Engineer: The target is the TRAM domain of the ribosomal protein uS12 methylthiotransferase RimO from Desulfitobacterium hafniense: QRWVGQTLKVLIEEALPDQRWVGRSEGDAPEIDGVVYVDSPGELEIGDFVLVKITRADSYDLMGEVVQ

The starting design is an 81-residue helical minibinder: DRPELSMLAGAMYFYVKRDKKVPKQIVEKFKEYYRRVESQLSGEDRKFFEELIKEAEKGGNIDFERFKSLAERVFKILRAM

How does it sit?

Analyst: Every structure and binding outcome here is computed, not measured. The binder's first helix lies against the target's strands. Binder E4 forms a salt bridge with target K9, while binder M7 and L8 rest on target L11 and F49. Further along, binder A11 and Y15 meet target E13, and binder R18 pairs with target E14. From the second helix, binder I26 touches target loop residue I46, and binder Y33 reaches target F49.

Engineer: For predicted binding, is the E4D/M7A mutant an upgrade or a downgrade?

Analyst: A large downgrade, so the start remains the working design. In the first helix, alanine loses methionine's contacts with target K9, V10 and S25. Aspartate keeps the salt bridge to target K9 but sits near the like charge of target E26. Either lost packing or repulsion could be responsible.

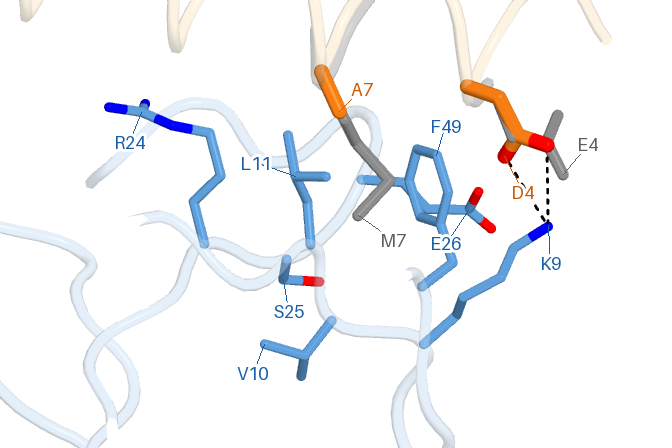
E4D/M7A beside target K9, L11, E26 and F49, with old side chains gray, new ones orange and target residues blue. These views use one predicted model apiece and draw its polar contacts as dashes; the text goes by what most predictions agree on, which may be fewer bonds.

Engineer: True or false: E4D/R79L would boost predicted affinity.

Analyst: False; it falls sharply, and no reliable pose emerges. Binder R79, in the fourth helix, only grazes target D28 beforehand. E4D appears in both mutants, which casts suspicion on the shorter acid without isolating it. Neither edit stays.

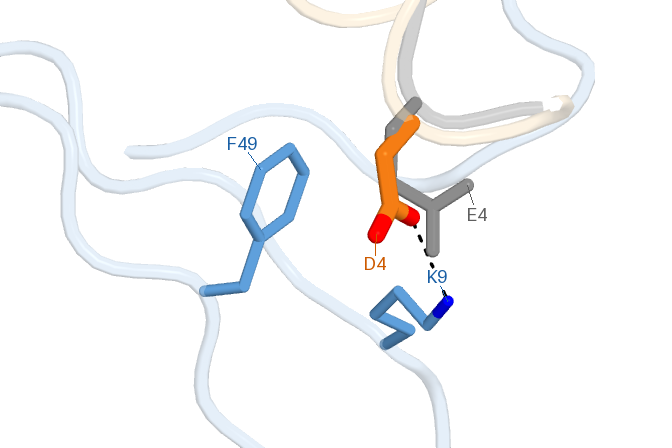
E4D with target K9 and F49.

Engineer: Is A9L predicted to be affinity-enhancing, affinity-reducing or neutral?

Analyst: Neutral, and it isn't kept. This first-helix position makes no consistent target contact as alanine or leucine, so the extra hydrophobic surface apparently has nothing on the target to cover.

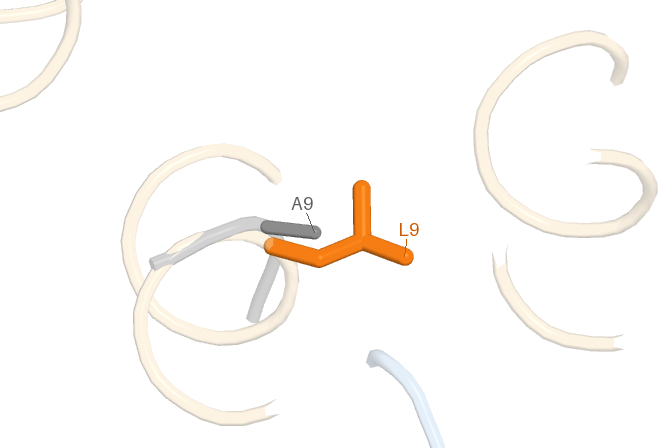
A9L, with no target residue near enough to draw.

Engineer: Is I26L an upgrade or a downgrade in the predictions?

Analyst: An upgrade, and it becomes the working design. Both side chains pack from the second helix against target I46, while binder Y13 loses its contact with target P30. Leucine generally suits helices better than isoleucine, which may help, but the contacts don't explain the gain.

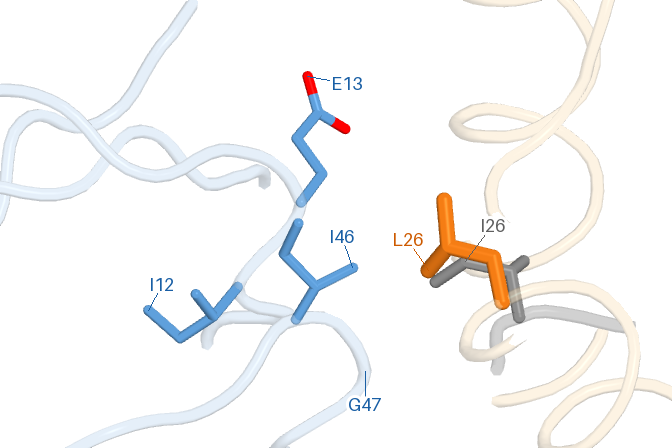
I26L near target I12, E13, I46 and G47.

Engineer: True or false: M7K would raise the working design's computed affinity.

Analyst: False; it drops steeply, leaving no dependable pose, so methionine stays. Binder M7 nestles among target V10, L11, R24, S25, E26 and F49. Lysine is similarly long, but partly burying its charge beside those hydrophobic side chains is probably costly.

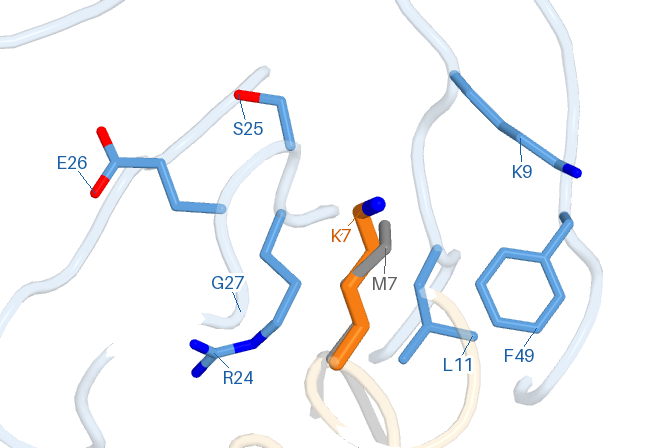
M7K among target K9, L11, R24, E26 and F49.

Engineer: How would you classify the predicted effect of F14D/Q25R?

Analyst: Affinity-enhancing, and both edits join I26L in the working design. In the first helix, binder position 14 trades packing on target R24 for a salt bridge with it, despite the nearby negative charge of target E13. In the second, glutamine simply rests on target I46, whereas arginine bridges to target E45 and D48 and hydrogen-bonds to the I46 backbone.

Binder L26 and K29 also gain contacts with target L11 and G47, respectively, while binder R18 loses its salt bridge and Y15 some packing. Charge matching plausibly explains the gain, though the credit can't be divided.

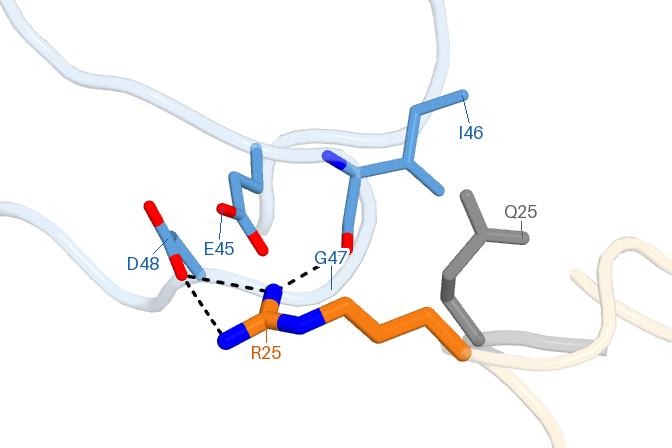
Q25R with target E45, I46, G47 and D48.

Engineer: Does P3N/D14Y come out as an upgrade or a downgrade?

Analyst: A predicted downgrade, so it is set aside. Tyrosine gives up the salt bridge and only brushes target R24 and E14. At the start of the first helix, asparagine loosens proline's contact with target E26. Either loss could matter, and binder R18 regaining its bridge to target E14 apparently doesn't compensate.

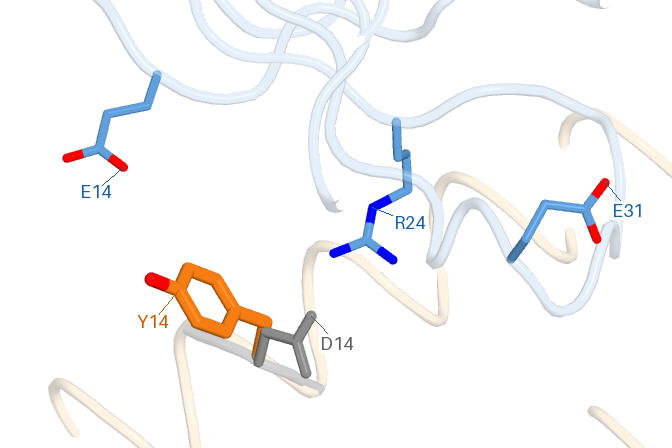
D14Y near target E14, R24 and E31.

Engineer: True or false: G10N/R25M would strengthen modelled binding.

Analyst: False; it weakens, and neither edit is kept. Binder position 10, in the first helix, hardly reaches target R24 either way. Methionine still lies against target E45 but cannot supply arginine's salt bridges or backbone hydrogen bond. That seems the likelier cause, though the edits come together.

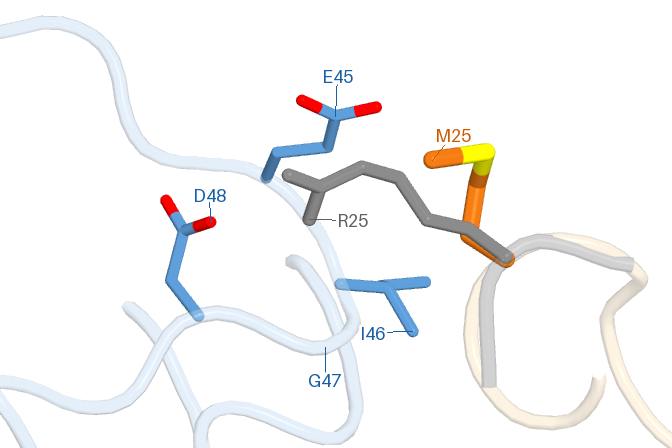
R25M beside target E45, I46 and D48.

Engineer: Is A11L expected to enhance affinity, reduce it or leave it alone?

Analyst: Reduce it, so alanine stays. Binder A11 packs from the first helix against target E13, and leucine adds target L11 and R24. Yet binder P3 leaves target E26, and binder R25 loses its bridge to target E45. The bulkier side chain may push the binder out of position, costing more than it adds.

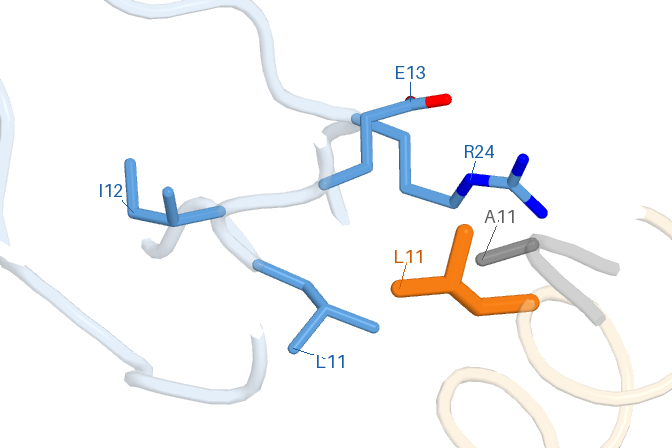
A11L against target L11, E13 and R24.

Engineer: For predicted binding, is E4R an upgrade or a downgrade?

Analyst: A downgrade, and glutamate stays. Arginine preserves the packing on target F49, but replaces the salt bridge to target K9 with two neighboring positive charges. This spot seems to prefer an acid.

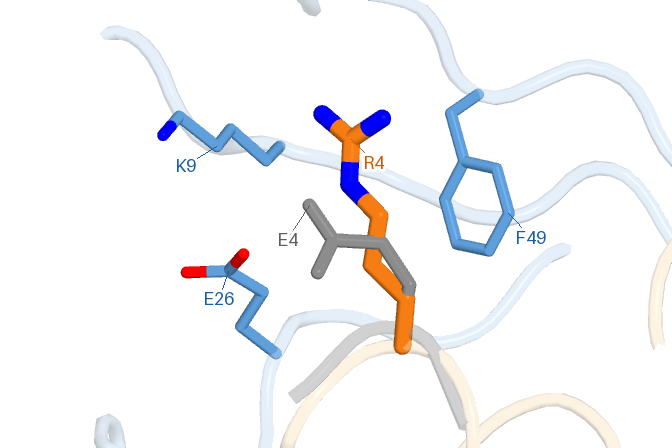
E4R with target K9, E26 and F49.

Engineer: True or false: K17H would boost computed affinity.

Analyst: False; it stays about level, and the working design is unchanged. Neither residue at this first-helix position holds a lasting target contact. Binder L26 slips off target L11 here, which suggests that contact alone counts for little.

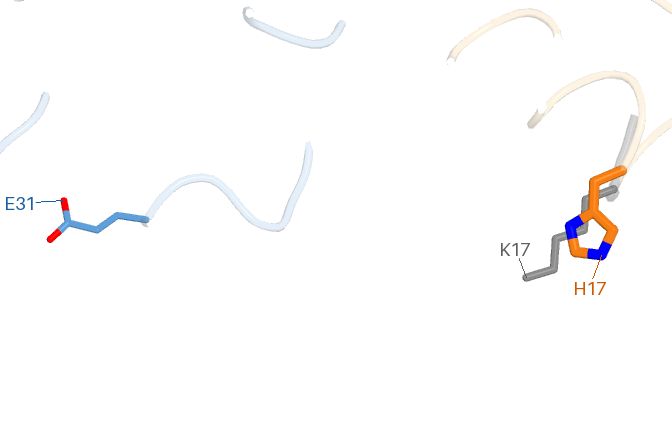
K17H with target E31.

Engineer: Which class does R25H fall into?

Analyst: Affinity-reducing, by prediction, so arginine stays. Histidine only skims target E45 and I46, losing the salt bridges and backbone hydrogen bond. This single edit suggests that the acidic loop rewards arginine's reach and positive charge, since histidine is shorter and mostly uncharged.

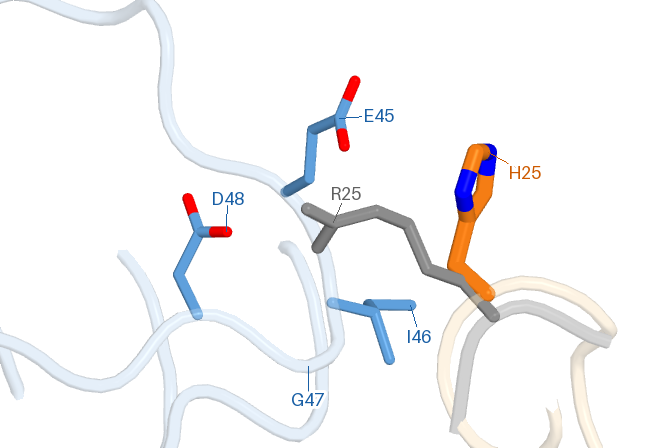
R25H beside target E45, I46 and D48.

Engineer: Is P3Q/L8K an upgrade or a downgrade?

Analyst: A large predicted downgrade, without a trustworthy pose, and it is discarded. Binder L8 normally covers target L11 and F49, so lysine would bring a charge to a hydrophobic patch. That is a plausible cause, but replacing binder P3 beside target E26 may contribute.

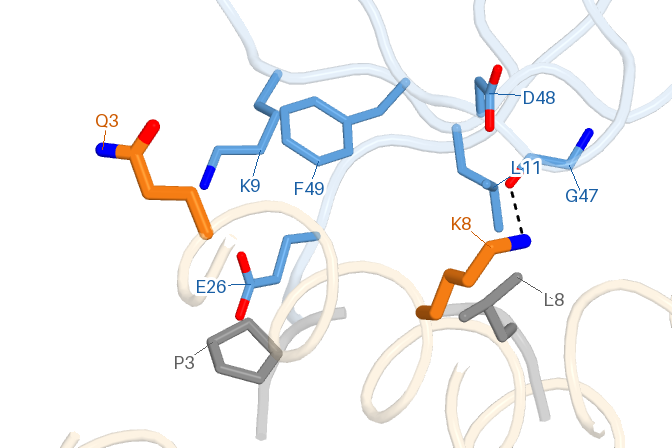
P3Q/L8K near target L11, E26 and F49.

Engineer: True or false: A11V/R25H would improve predicted affinity.

Analyst: False; it goes down, and both edits are dropped. Valine, like leucine, extends to target L11 and R24. Histidine now hydrogen-bonds to target E45 and D48, but arginine's salt bridges are still missing. R25H already does worse alone, so valine's own effect is unclear.

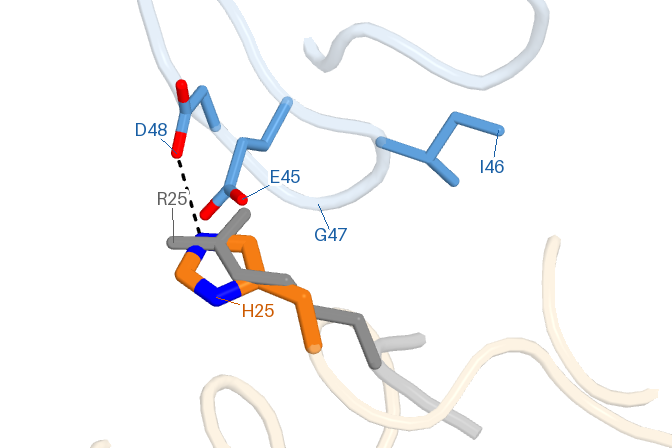
R25H with target E45, G47 and D48.

Engineer: How is Y13D/R25F classified?

Analyst: Strongly affinity-reducing in the model, so it isn't carried forward. Binder position 13, in the first helix, has no persistent target contact before or after. Phenylalanine packs on target E13, I46 and G47 but abandons arginine's polar bonds, and several first-helix contacts shift. Those losses may matter, though aspartate could also disturb the binder's helix.

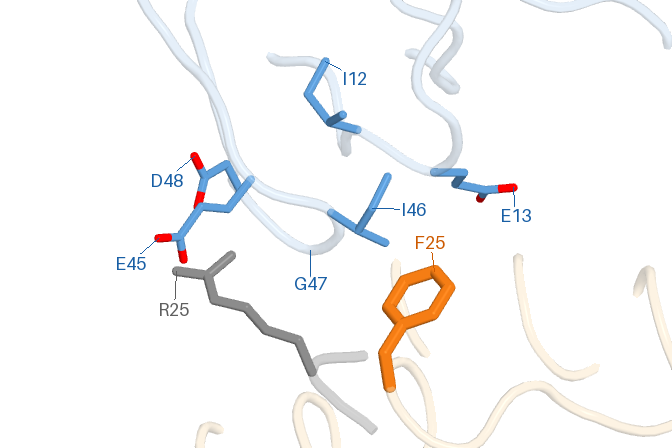
R25F near target E13, E45, I46, G47 and D48.

Engineer: Is L8Y/R18Y a predicted upgrade or downgrade?

Analyst: A downgrade, and it isn't adopted. Binder Y8 keeps leucine's contacts and adds a hydrogen bond to the backbone of target G47. However, binder Y33 leaves target F49 and binder A11 leaves target E13, perhaps because the ring needs more room. Binder position 18, in the first helix, loses its faint contact with target E14.

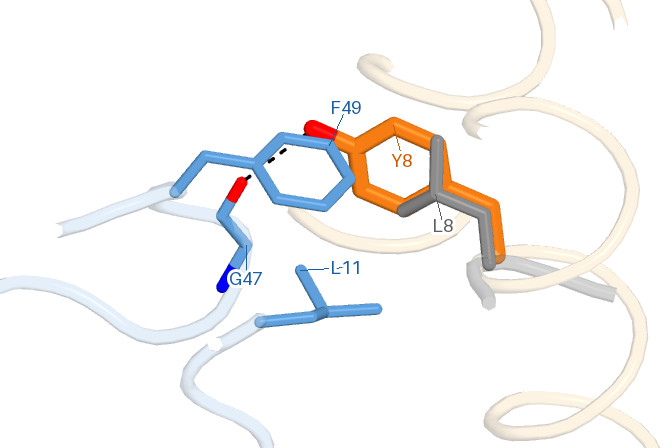
L8Y against target L11, G47 and F49.

Engineer: True or false: P3Q/E4I would tighten modelled binding.

Analyst: False; it weakens greatly, so the working design stands. Glutamine keeps the contact with target E26, and isoleucine the one with target F49, but the salt bridge to target K9 disappears, as does binder Y33's packing. This fits a need for an acid at binder position 4, although P3Q may share the blame.

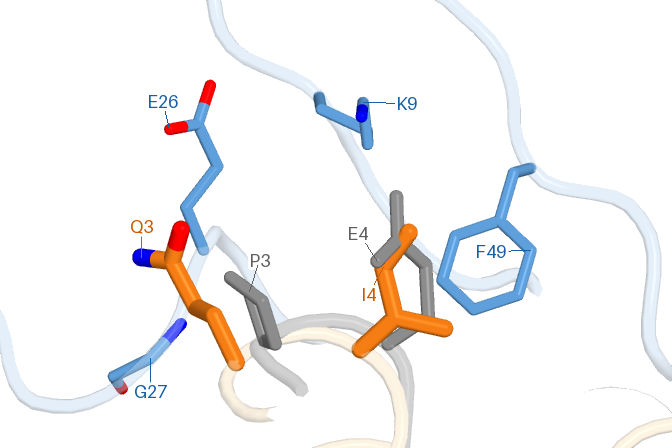
P3Q/E4I with target K9, E26 and F49.

Engineer: Is R18Y alone enhancing, reducing or neutral?

Analyst: Predicted to be neutral, and it isn't kept. Losing arginine's marginal contact with target E14 seems to cost little. That points to L8Y as the likely liability in L8Y/R18Y, despite its added hydrogen bond.

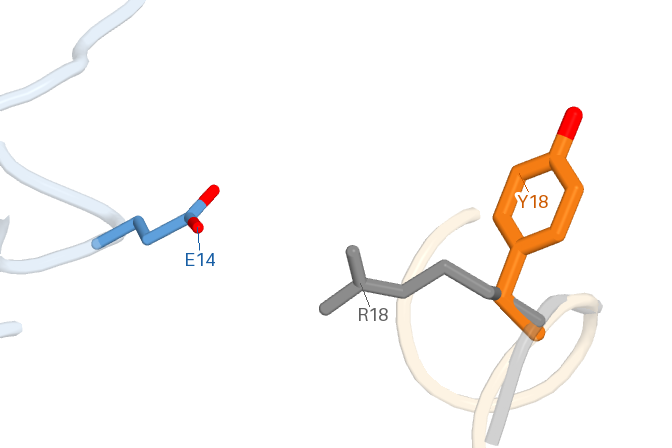
R18Y with target E14.

Engineer: Is G10I/A11F an upgrade or a downgrade?

Analyst: A large predicted downgrade, with no convincing pose, and it is dropped. Two tiny binder residues, beside target R24 and E13, become bulky ones. Crowding would agree with the A11L result, but neither edit is isolated.

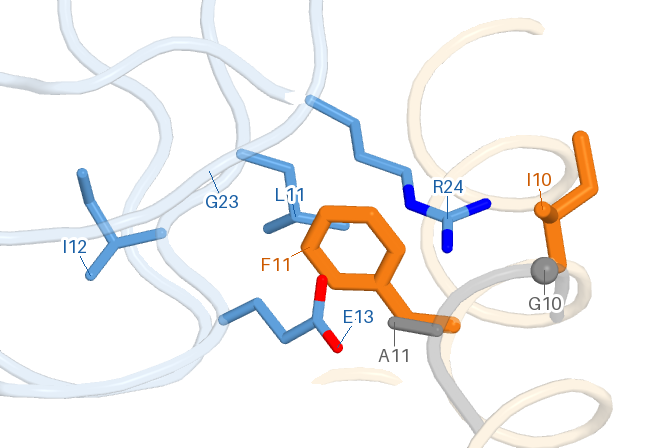
G10I/A11F near target L11, E13 and R24.

Engineer: Which design comes out best overall?

Analyst: The F14D/Q25R/I26L mutant, which has a confidently modelled interface and is predicted to bind far better than the start: DRPELSMLAGAMYDYVKRDKKVPKRLVEKFKEYYRRVESQLSGEDRKFFEELIKEAEKGGNIDFERFKSLAERVFKILRAM

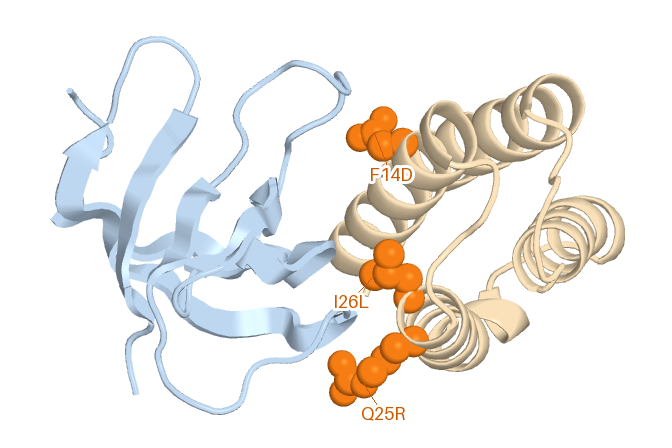
The final complex, with the target pale blue, the binder pale orange and side chains that differ from the start as orange spheres.

Engineer: So what does this target want from a binder?

Analyst: The predictions favor a hydrophobic center with matched charges around it. Binder M7 and L8 cover target L11 and F49, with binder Y33 also on F49 and leucine at binder position 26 against target I46. Binder position 11 does best as a small alanine, while binder Y15 hydrogen-bonds to the backbone of target E13.

Around that center, they favor binder E4 facing target K9 and binder R25 reaching target E45 and D48. Binder D14 complements target R24, though its separate contribution is unresolved.

They disfavor charge in the hydrophobic center, extra bulk at binder position 11 and probably 8, and giving up the charge pairs at binder positions 4 and 25. The edits at binder positions 9, 17 and 18 make little difference. Additional contacts seem worthwhile only when they leave the existing packing and salt bridges in place.